# Side-chain changes in a minibinder against an SRPBCC family protein

The target was an SRPBCC family protein from Pseudomonadota.

Target sequence: MALFETAARFDAPAPLVWSYVSWDGMPKLVEGGFFTSADFPAGPEIRPGALRRLSTPDGSFTERLEDYRAADFTYRYRMVDTGPFPLTDYEGIVAVTPAGSGCCLKFGHSATLIGLSAAEWETGWLAIEASVFDFIRRQTGG

Starting binder sequence: NEEEARGVKWLIRFLARIYEKFKKELEKDDDDEGTASSKERRRILELMEKIIKKLEKRYKELEKQ

This is the structural model for those sequences.
Amino acid sequence: MALFETAARFDAPAPLVWSYVSWDGMPKLVEGGFFTSADFPAGPEIRPGALRRLSTPDGSFTERLEDYRAADFTYRYRMVDTGPFPLTDYEGIVAVTPAGSGCCLKFGHSATLIGLSAAEWETGWLAIEASVFDFIRRQTGG
Amino acid sequence: NEEEARGVKWLIRFLARIYEKFKKELEKDDDDEGTASSKERRRILELMEKIIKKLEKRYKELEKQ
């Protein structure tokens, strides 16, 4: 099991950045080209146990919401169907923290990697998340 | 081993897709040249290219096992 975390500062206020990464807002990344589709197999209600399914050309994966604290701009989730990812036991956190007139967005996760070293996964993952941060900055005023 | 090769290959493919997406965005958006956003996208593309090359070298080594 390995732990990974990355964060970025935004000039946009926390609620706006949150709208791109909240449980029901994450599908906006389909419009950004990060996924081919997104849907909610257990319905749209946001509560522990909710399911979010995201698709890529290599397959779909399904996440279960474990803890959702919208007033604090944070949630925890786990992958219940890891799909094409070379990992198991994925647990993730998304958090947005107000900072002055802007905010800080953090992505974190733990996982058991299959066939990849922690360094290989981390370097690739950091590059992917950097592209997500750039997309959100472009959408929100950067 | 096969498991390692499969994982590395998958990561290469995923990074390549995001790389192509950013490359197209940069090419389409010529009037943004020199902006902070455009410079960050170029930096990300260069980083992804370096990572992909390193993983491809790793993949070739795994194929020899």
């Amino acid at each position: 099991m390995a732990l990974f975390e990355t964060a970025a500062r935004f000039d946009a206020p926390a609620p706006l950045v949150w709208s791109y990464v909240s449980w029901d807002g994450m599908p906006k990344l389909v419009e950004g080209g990060f996924f081919t589709s997104a849907d909610f197999p257990a319905g749209p209600e946001i509560r522990p146990g909710a399911l979010r399914r995201l698709s890529t050309p290599d397959g779909s994966f399904t996440e279960r919401l474990e803890d959702y604290r919208a007033a604090d701009f944070t949630y925890r989730y786990r992958m219940v169907d890891t799909g094409p990812f070379p990992l198991t036991d994925y647990e993730g956190i998304v958090a947005v923290t107000p900072a002055g007139s802007g905010c800080c967005l953090k992505f974190g996760h733990s996982a058991t990697l299959i066939g990849l070293s922690a360094a290989e996964w981390e370097t690739g993952w950091l590059a992917i998340e950097a592209s997500v941060f750039d997309f959100i900055r472009r959408q929100t005023g950067g | 081993n096969e498991e390692e090769a499969r994982g590395v290959k998958w990561l290469i493919r995923f990074l390549a897709r995001i790389y192509e997406k950013f490359k197209k965005e940069l090419e389409k958006d010529d009037d943004d040249e020199g902006t902070a956003s455009s410079k960050e996208r170029r930096r990300i593309l260069e980083l992804m290219e370096k990572i992909i090359k390193k993983l491809e070298k790793r993949y070739k080594e795994l194929e020899k096992q």

All structures and binding changes described here were predicted by computation rather than observed in experiments.

## Contacts on the two binder helices

The first mutant, Ile51Val, shortened a residue on the binder's second helix that lay against target Thr123 and Gly124. The change was predicted to make little difference to binding, and the starting design remained the parent, the best design so far. Valine kept Thr123 but no longer reached Gly124, which suggested that the latter contact was dispensable.

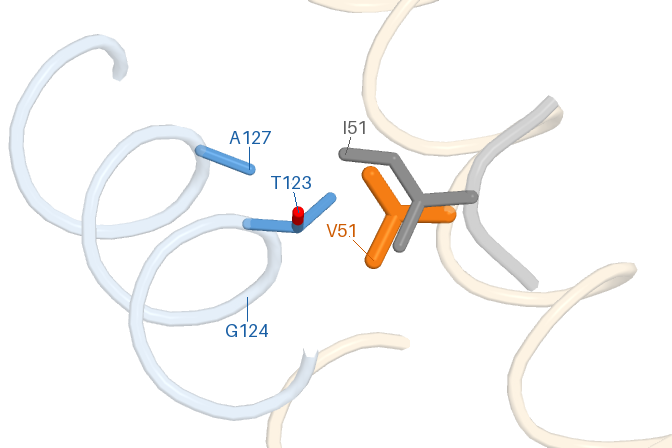
Ile51Val beside target Thr123, Gly124 and Ala127, with the old side chain gray, the new one orange and target residues blue. In every panel, a dashed line is a polar contact in that particular model; only those that persist from model to model count as bonds in the text.

Arg58Tyr replaced an arginine, further along that helix, that formed a salt bridge with target Glu120. Predicted affinity was reduced, and the change was dropped. Tyrosine lay against target Gly115, Leu116 and Glu120 and hydrogen-bonded to the Gly115 backbone, but these contacts apparently did not compensate for the lost charge pair.

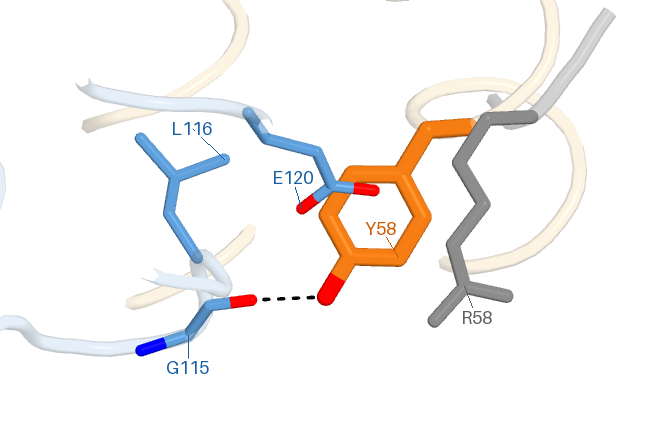
Arg58Tyr with target Gly115, Leu116 and Glu120.

On the first helix, Ile18Leu altered a side chain that rested on target Phe34. The modelled effect was neutral, so isoleucine stayed. Leucine held Phe34 and also reached target Ile128, and either isomer seemed to suit this nonpolar patch.

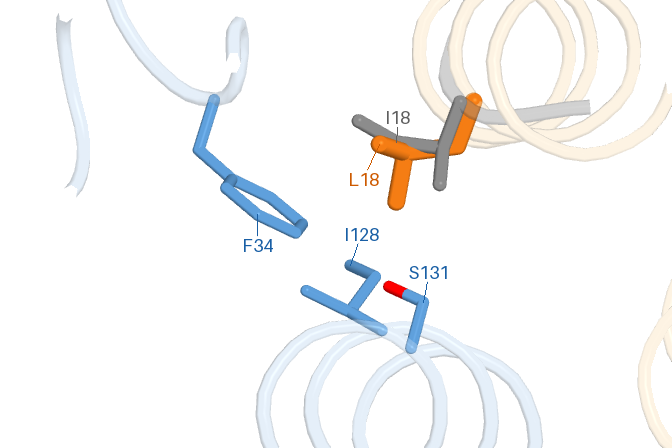
Ile18Leu with target Phe34, Ile128 and Ser131.

## The surface around target Gly115 and Glu120

Glu4Gln and Val8Arg were made together near the binder's amino terminus, where Glu4 touched target Gly115 and Val8 only grazed target Leu116. With this pair, the binder was predicted to bind far worse, and neither change was kept. No reliable bound arrangement emerged. A charged arginine beside Leu116 may have been unfavorable, but its effect could not be separated from the loss of the glutamate.

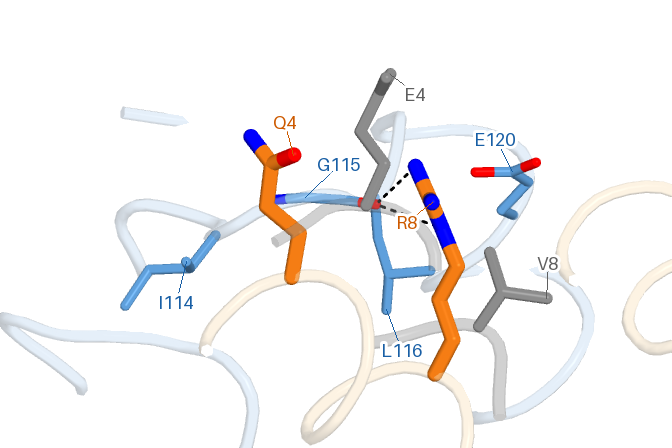
Glu4Gln and Val8Arg with target Ile114, Gly115, Leu116 and Glu120.

Arg58Asn put a short, neutral amide in place of the arginine paired with target Glu120. It hurt predicted binding and was discarded. The binder could not be placed on the target with confidence, but the losses with both asparagine and tyrosine pointed to a need for a long, positively charged side chain here.

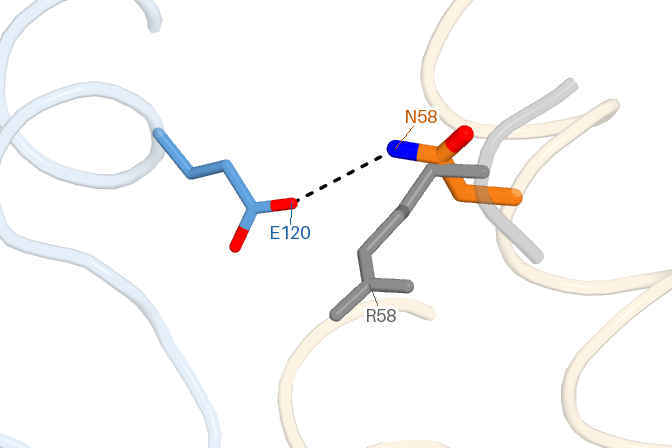
Arg58Asn with target Glu120.

Leu11Pro changed a first-helix residue in contact with target Leu116. Computed affinity fell sharply, and the parent was retained. The complex was too uncertain for contacts to be read. Proline lacks the backbone amide hydrogen needed for helical hydrogen bonding, so it probably distorted the helix as well as removing a hydrophobic contact.

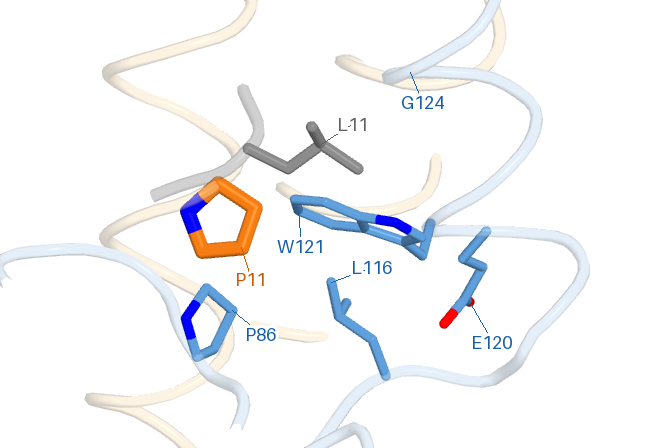
Leu11Pro with target Pro86, Leu116, Glu120, Trp121 and Gly124.

Val8Phe enlarged the binder residue that had scarcely reached target Leu116. Its predicted effect on binding was neutral, and it was not adopted. The ring settled against target Gly115 and Leu116, while binder Phe14 gained target Thr56. There appeared to be room for nonpolar bulk here, but little reward for it.

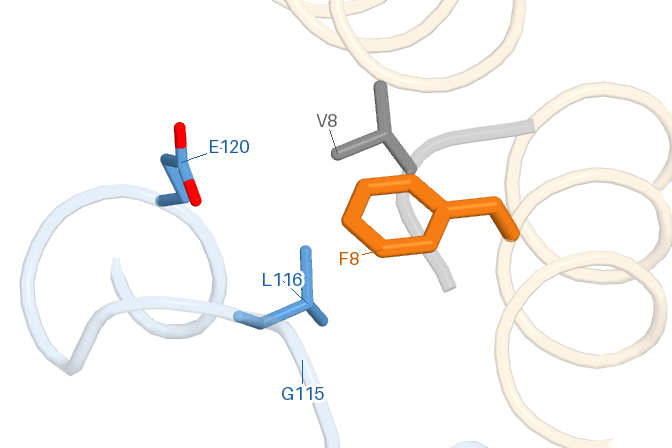
Val8Phe with target Gly115, Leu116 and Glu120.

The next mutant combined Glu4Gln, beside target Gly115, with Ile51Met, over target Thr123 and Gly124. The binder ended up with weaker predicted binding, and both changes were set aside. Gln4 shifted to target Ile114, while Met51 kept the isoleucine's partners and added target Glu120. These contacts did not explain the loss, which could have come from either change.

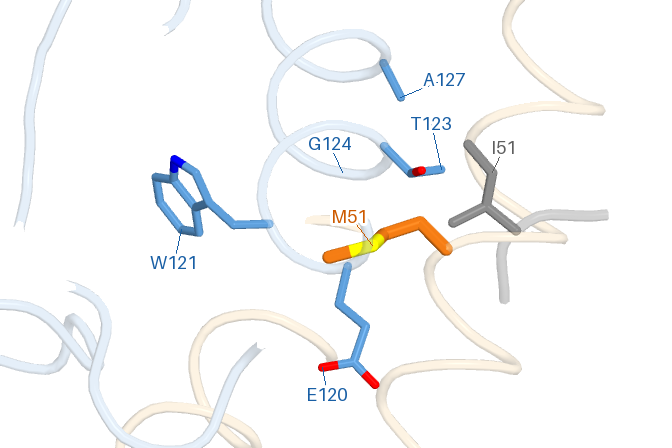
Ile51Met with target Glu120, Trp121, Thr123, Gly124 and Ala127.

## The loops around target Pro57 and Asp58

Arg17His replaced a first-helix arginine that leaned on target Pro57 and formed a salt bridge with target Asp58. It helped predicted binding greatly, and this mutant became the parent. Histidine gave up the salt bridge, kept Pro57 and hydrogen-bonded to the backbone of target Gly33. Binder Phe14 and Ile18 also gained target Thr56 and Ile128, respectively. Since those side contacts had appeared earlier without benefit, the likelier explanation was the fit of a compact, hydrogen-bonding ring between the target's loops.

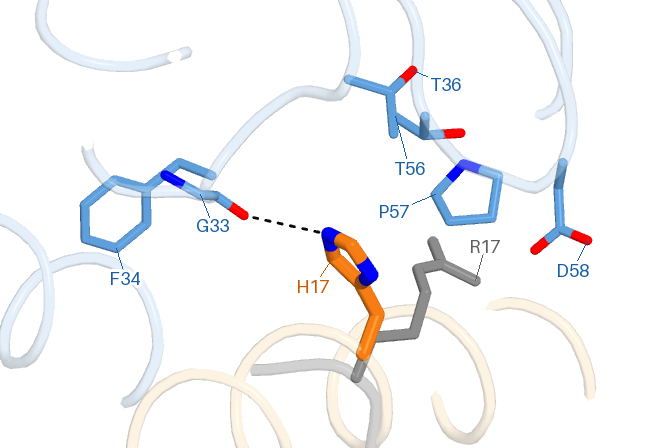
Arg17His with target Gly33, Phe34, Thr36, Thr56, Pro57 and Asp58.

Trp10Phe and Arg13Lys were then introduced together on the same helix. Trp10 had covered target Pro84, Phe85, Pro86 and Trp121, and Arg13 had formed a salt bridge with target Asp58. Predicted affinity improved, and both changes were carried forward. Phe10 lay against target Thr56, Asp58, Pro84 and Phe85, while Lys13 touched Asp58 without a salt bridge. Binder Leu11 moved from target Leu116 to Trp121, and binder Phe14 gained target Phe35. The smaller ring may have let its neighbours seat more closely, although neither change was tested alone.

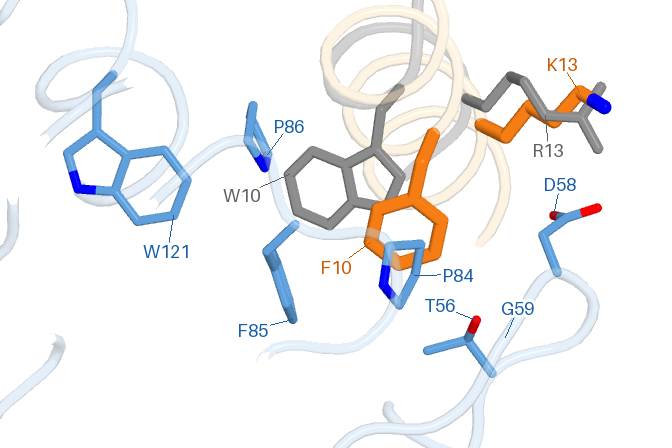
Trp10Phe and Arg13Lys with target Thr56, Asp58, Gly59, Pro84, Phe85, Pro86 and Trp121.

## Along the target helix from Glu120 to Arg138

Ile18Leu was tested in the new parent, where isoleucine already touched target Phe34 and Ile128. The computed effect was neutral, and the parent stood. Leucine preserved both contacts, as might be expected of a residue of similar size, although binder Phe14 lost target Phe35 and binder Arg41 lost a salt bridge to target Asp134.

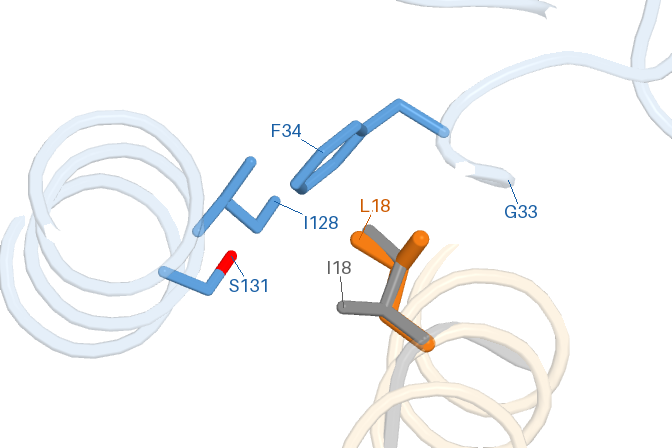
Ile18Leu with target Gly33, Phe34, Ile128 and Ser131.

Ile51Gln placed a polar amide where isoleucine now met target Glu120, Thr123 and Gly124. This mutant was predicted to bind worse and was not kept. Glutamine retained Thr123 and Gly124, but binder Leu15 lost Gly124, and binder Val8 and Leu11 picked up contacts with target loops. Given that valine had been tolerated, the likely cost lay in partly burying a flexible polar group.

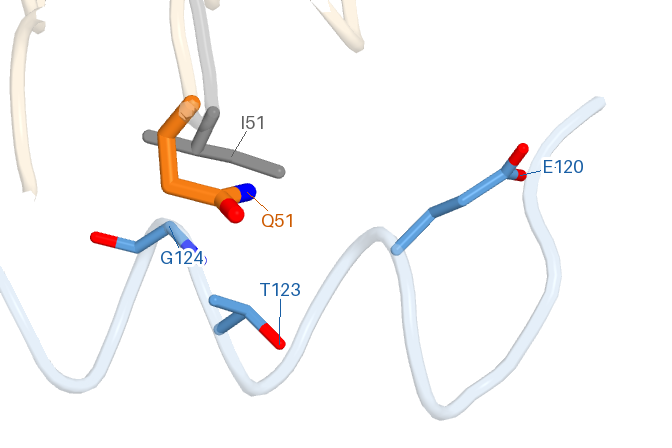
Ile51Gln with target Glu120, Thr123 and Gly124.

Ser37Asp added a negative charge to the second helix, at a serine that only brushed target Asp134. It did not appreciably alter predicted binding, so serine remained. Aspartate made only glancing contact with target Arg138, and was probably too peripheral for the opposite charges to matter.

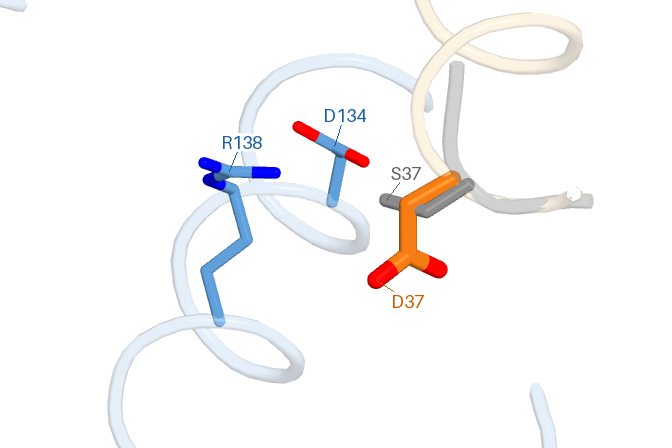
Ser37Asp with target Asp134 and Arg138.

Phe22Leu removed a first-helix ring that lay on target Ser131 and Asp134. Modelled affinity improved, and the mutant became the parent. Leucine kept Ser131 and no longer touched Asp134. A smaller aliphatic residue may have suited this polar stretch by leaving the carboxylate more open to water.

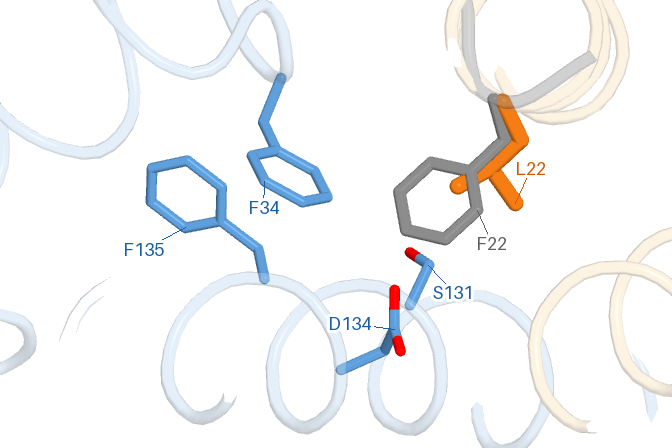
Phe22Leu with target Phe34, Ser131, Asp134 and Phe135.

Ile51Val was repeated in this background, with isoleucine against target Glu120, Thr123 and Gly124. The predicted effect was neutral, and isoleucine was kept. Valine touched only Thr123, while binder Glu40 and Ile44 gained target Asp134. Branched, nonpolar character seemed to matter more here than reach.

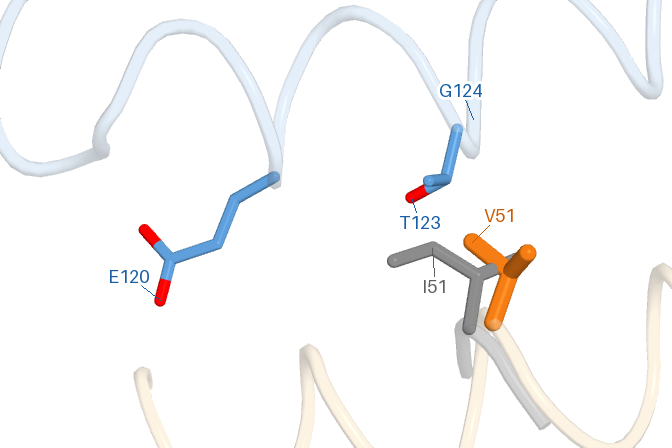
Ile51Val with target Glu120, Thr123 and Gly124.

## Hydrophobic residues facing the target loops

Phe10Trp restored the larger ring where phenylalanine met target Thr56, Asp58, Pro84 and Phe85. It was accompanied by Leu62Thr, at a second-helix leucine touching target Gly115. The binder ended up binding worse in the prediction, and neither change was retained. Tryptophan kept the phenylalanine's partners, added target Pro86 and hydrogen-bonded to Thr56, whereas Thr62 made no lasting contact.

Elsewhere, binder Lys13 formed a salt bridge with target Asp58, binder Phe14 exchanged target Phe85 for Trp125, and target Ile128 passed from binder Ile18 to Met48. Either this rearrangement or the lost leucine contact could have outweighed the new polar bonds.

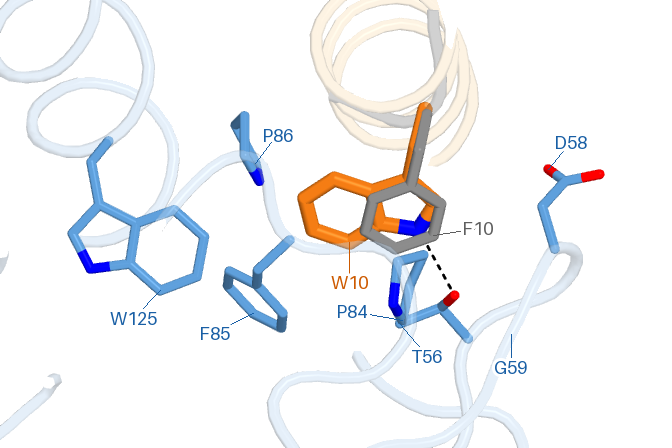
Phe10Trp with target Thr56, Asp58, Gly59, Pro84, Phe85, Pro86 and Trp125.

Ile18Leu was also made in the parent carrying Leu22, where isoleucine still rested on target Phe34 and Ile128. It left predicted binding about the same and was not adopted. Leucine held both partners, again suggesting that the isomers were interchangeable, although binder Phe14 lost target Phe35 and Phe85.

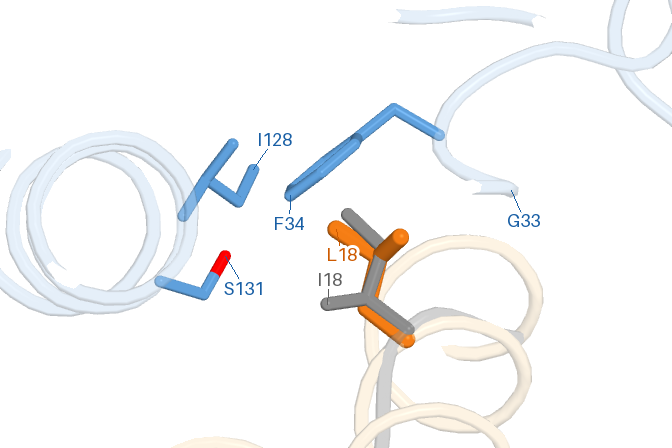
Ile18Leu beside target Gly33, Phe34, Ile128 and Ser131.

## The interface as a whole

The best design carried Trp10Phe, Arg13Lys, Arg17His and Phe22Leu. It was predicted to bind far better than the starting design, and its interface was modelled with confidence.

Final binder sequence: NEEEARGVKFLIKFLAHIYEKLKKELEKDDDDEGTASSKERRRILELMEKIIKKLEKRYKELEKQ

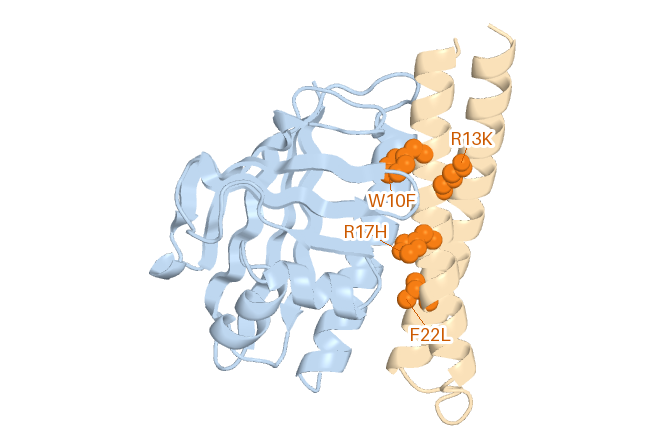
The final complex, with the target pale blue, the binder pale orange and the side chains that differ from the start as orange spheres.

The predictions favored a hydrophobic face on the binder's first helix, with Phe10 and Phe14 at target Phe85, Leu11 on target Trp121, Leu15 on target Ile128, and isoleucine or leucine at position 18 against target Phe34. Smaller side chains featured in every predicted gain. The largest came from histidine at position 17, hydrogen-bonded to the backbone of target Gly33. Leucine at position 22 also helped, as did Phe10 and Lys13 taken as a pair.

On the second helix, binder Ile44, Leu47, Met48 and Leu55 lined the target helix, although none was varied. The predictions favored a branched, nonpolar residue at position 51 and arginine at position 58, opposite target Glu120. They argued against proline at position 11, glutamine at position 51 and uncharged replacements for Arg58. Glu4Gln with either Val8Arg or Ile51Met, and Phe10Trp with Leu62Thr, were disfavored as combinations. Added contacts alone were a poor guide, and salt bridges differed in value: the one to target Glu120 appeared worth preserving, whereas those to target Asp58 were lost as predicted binding improved.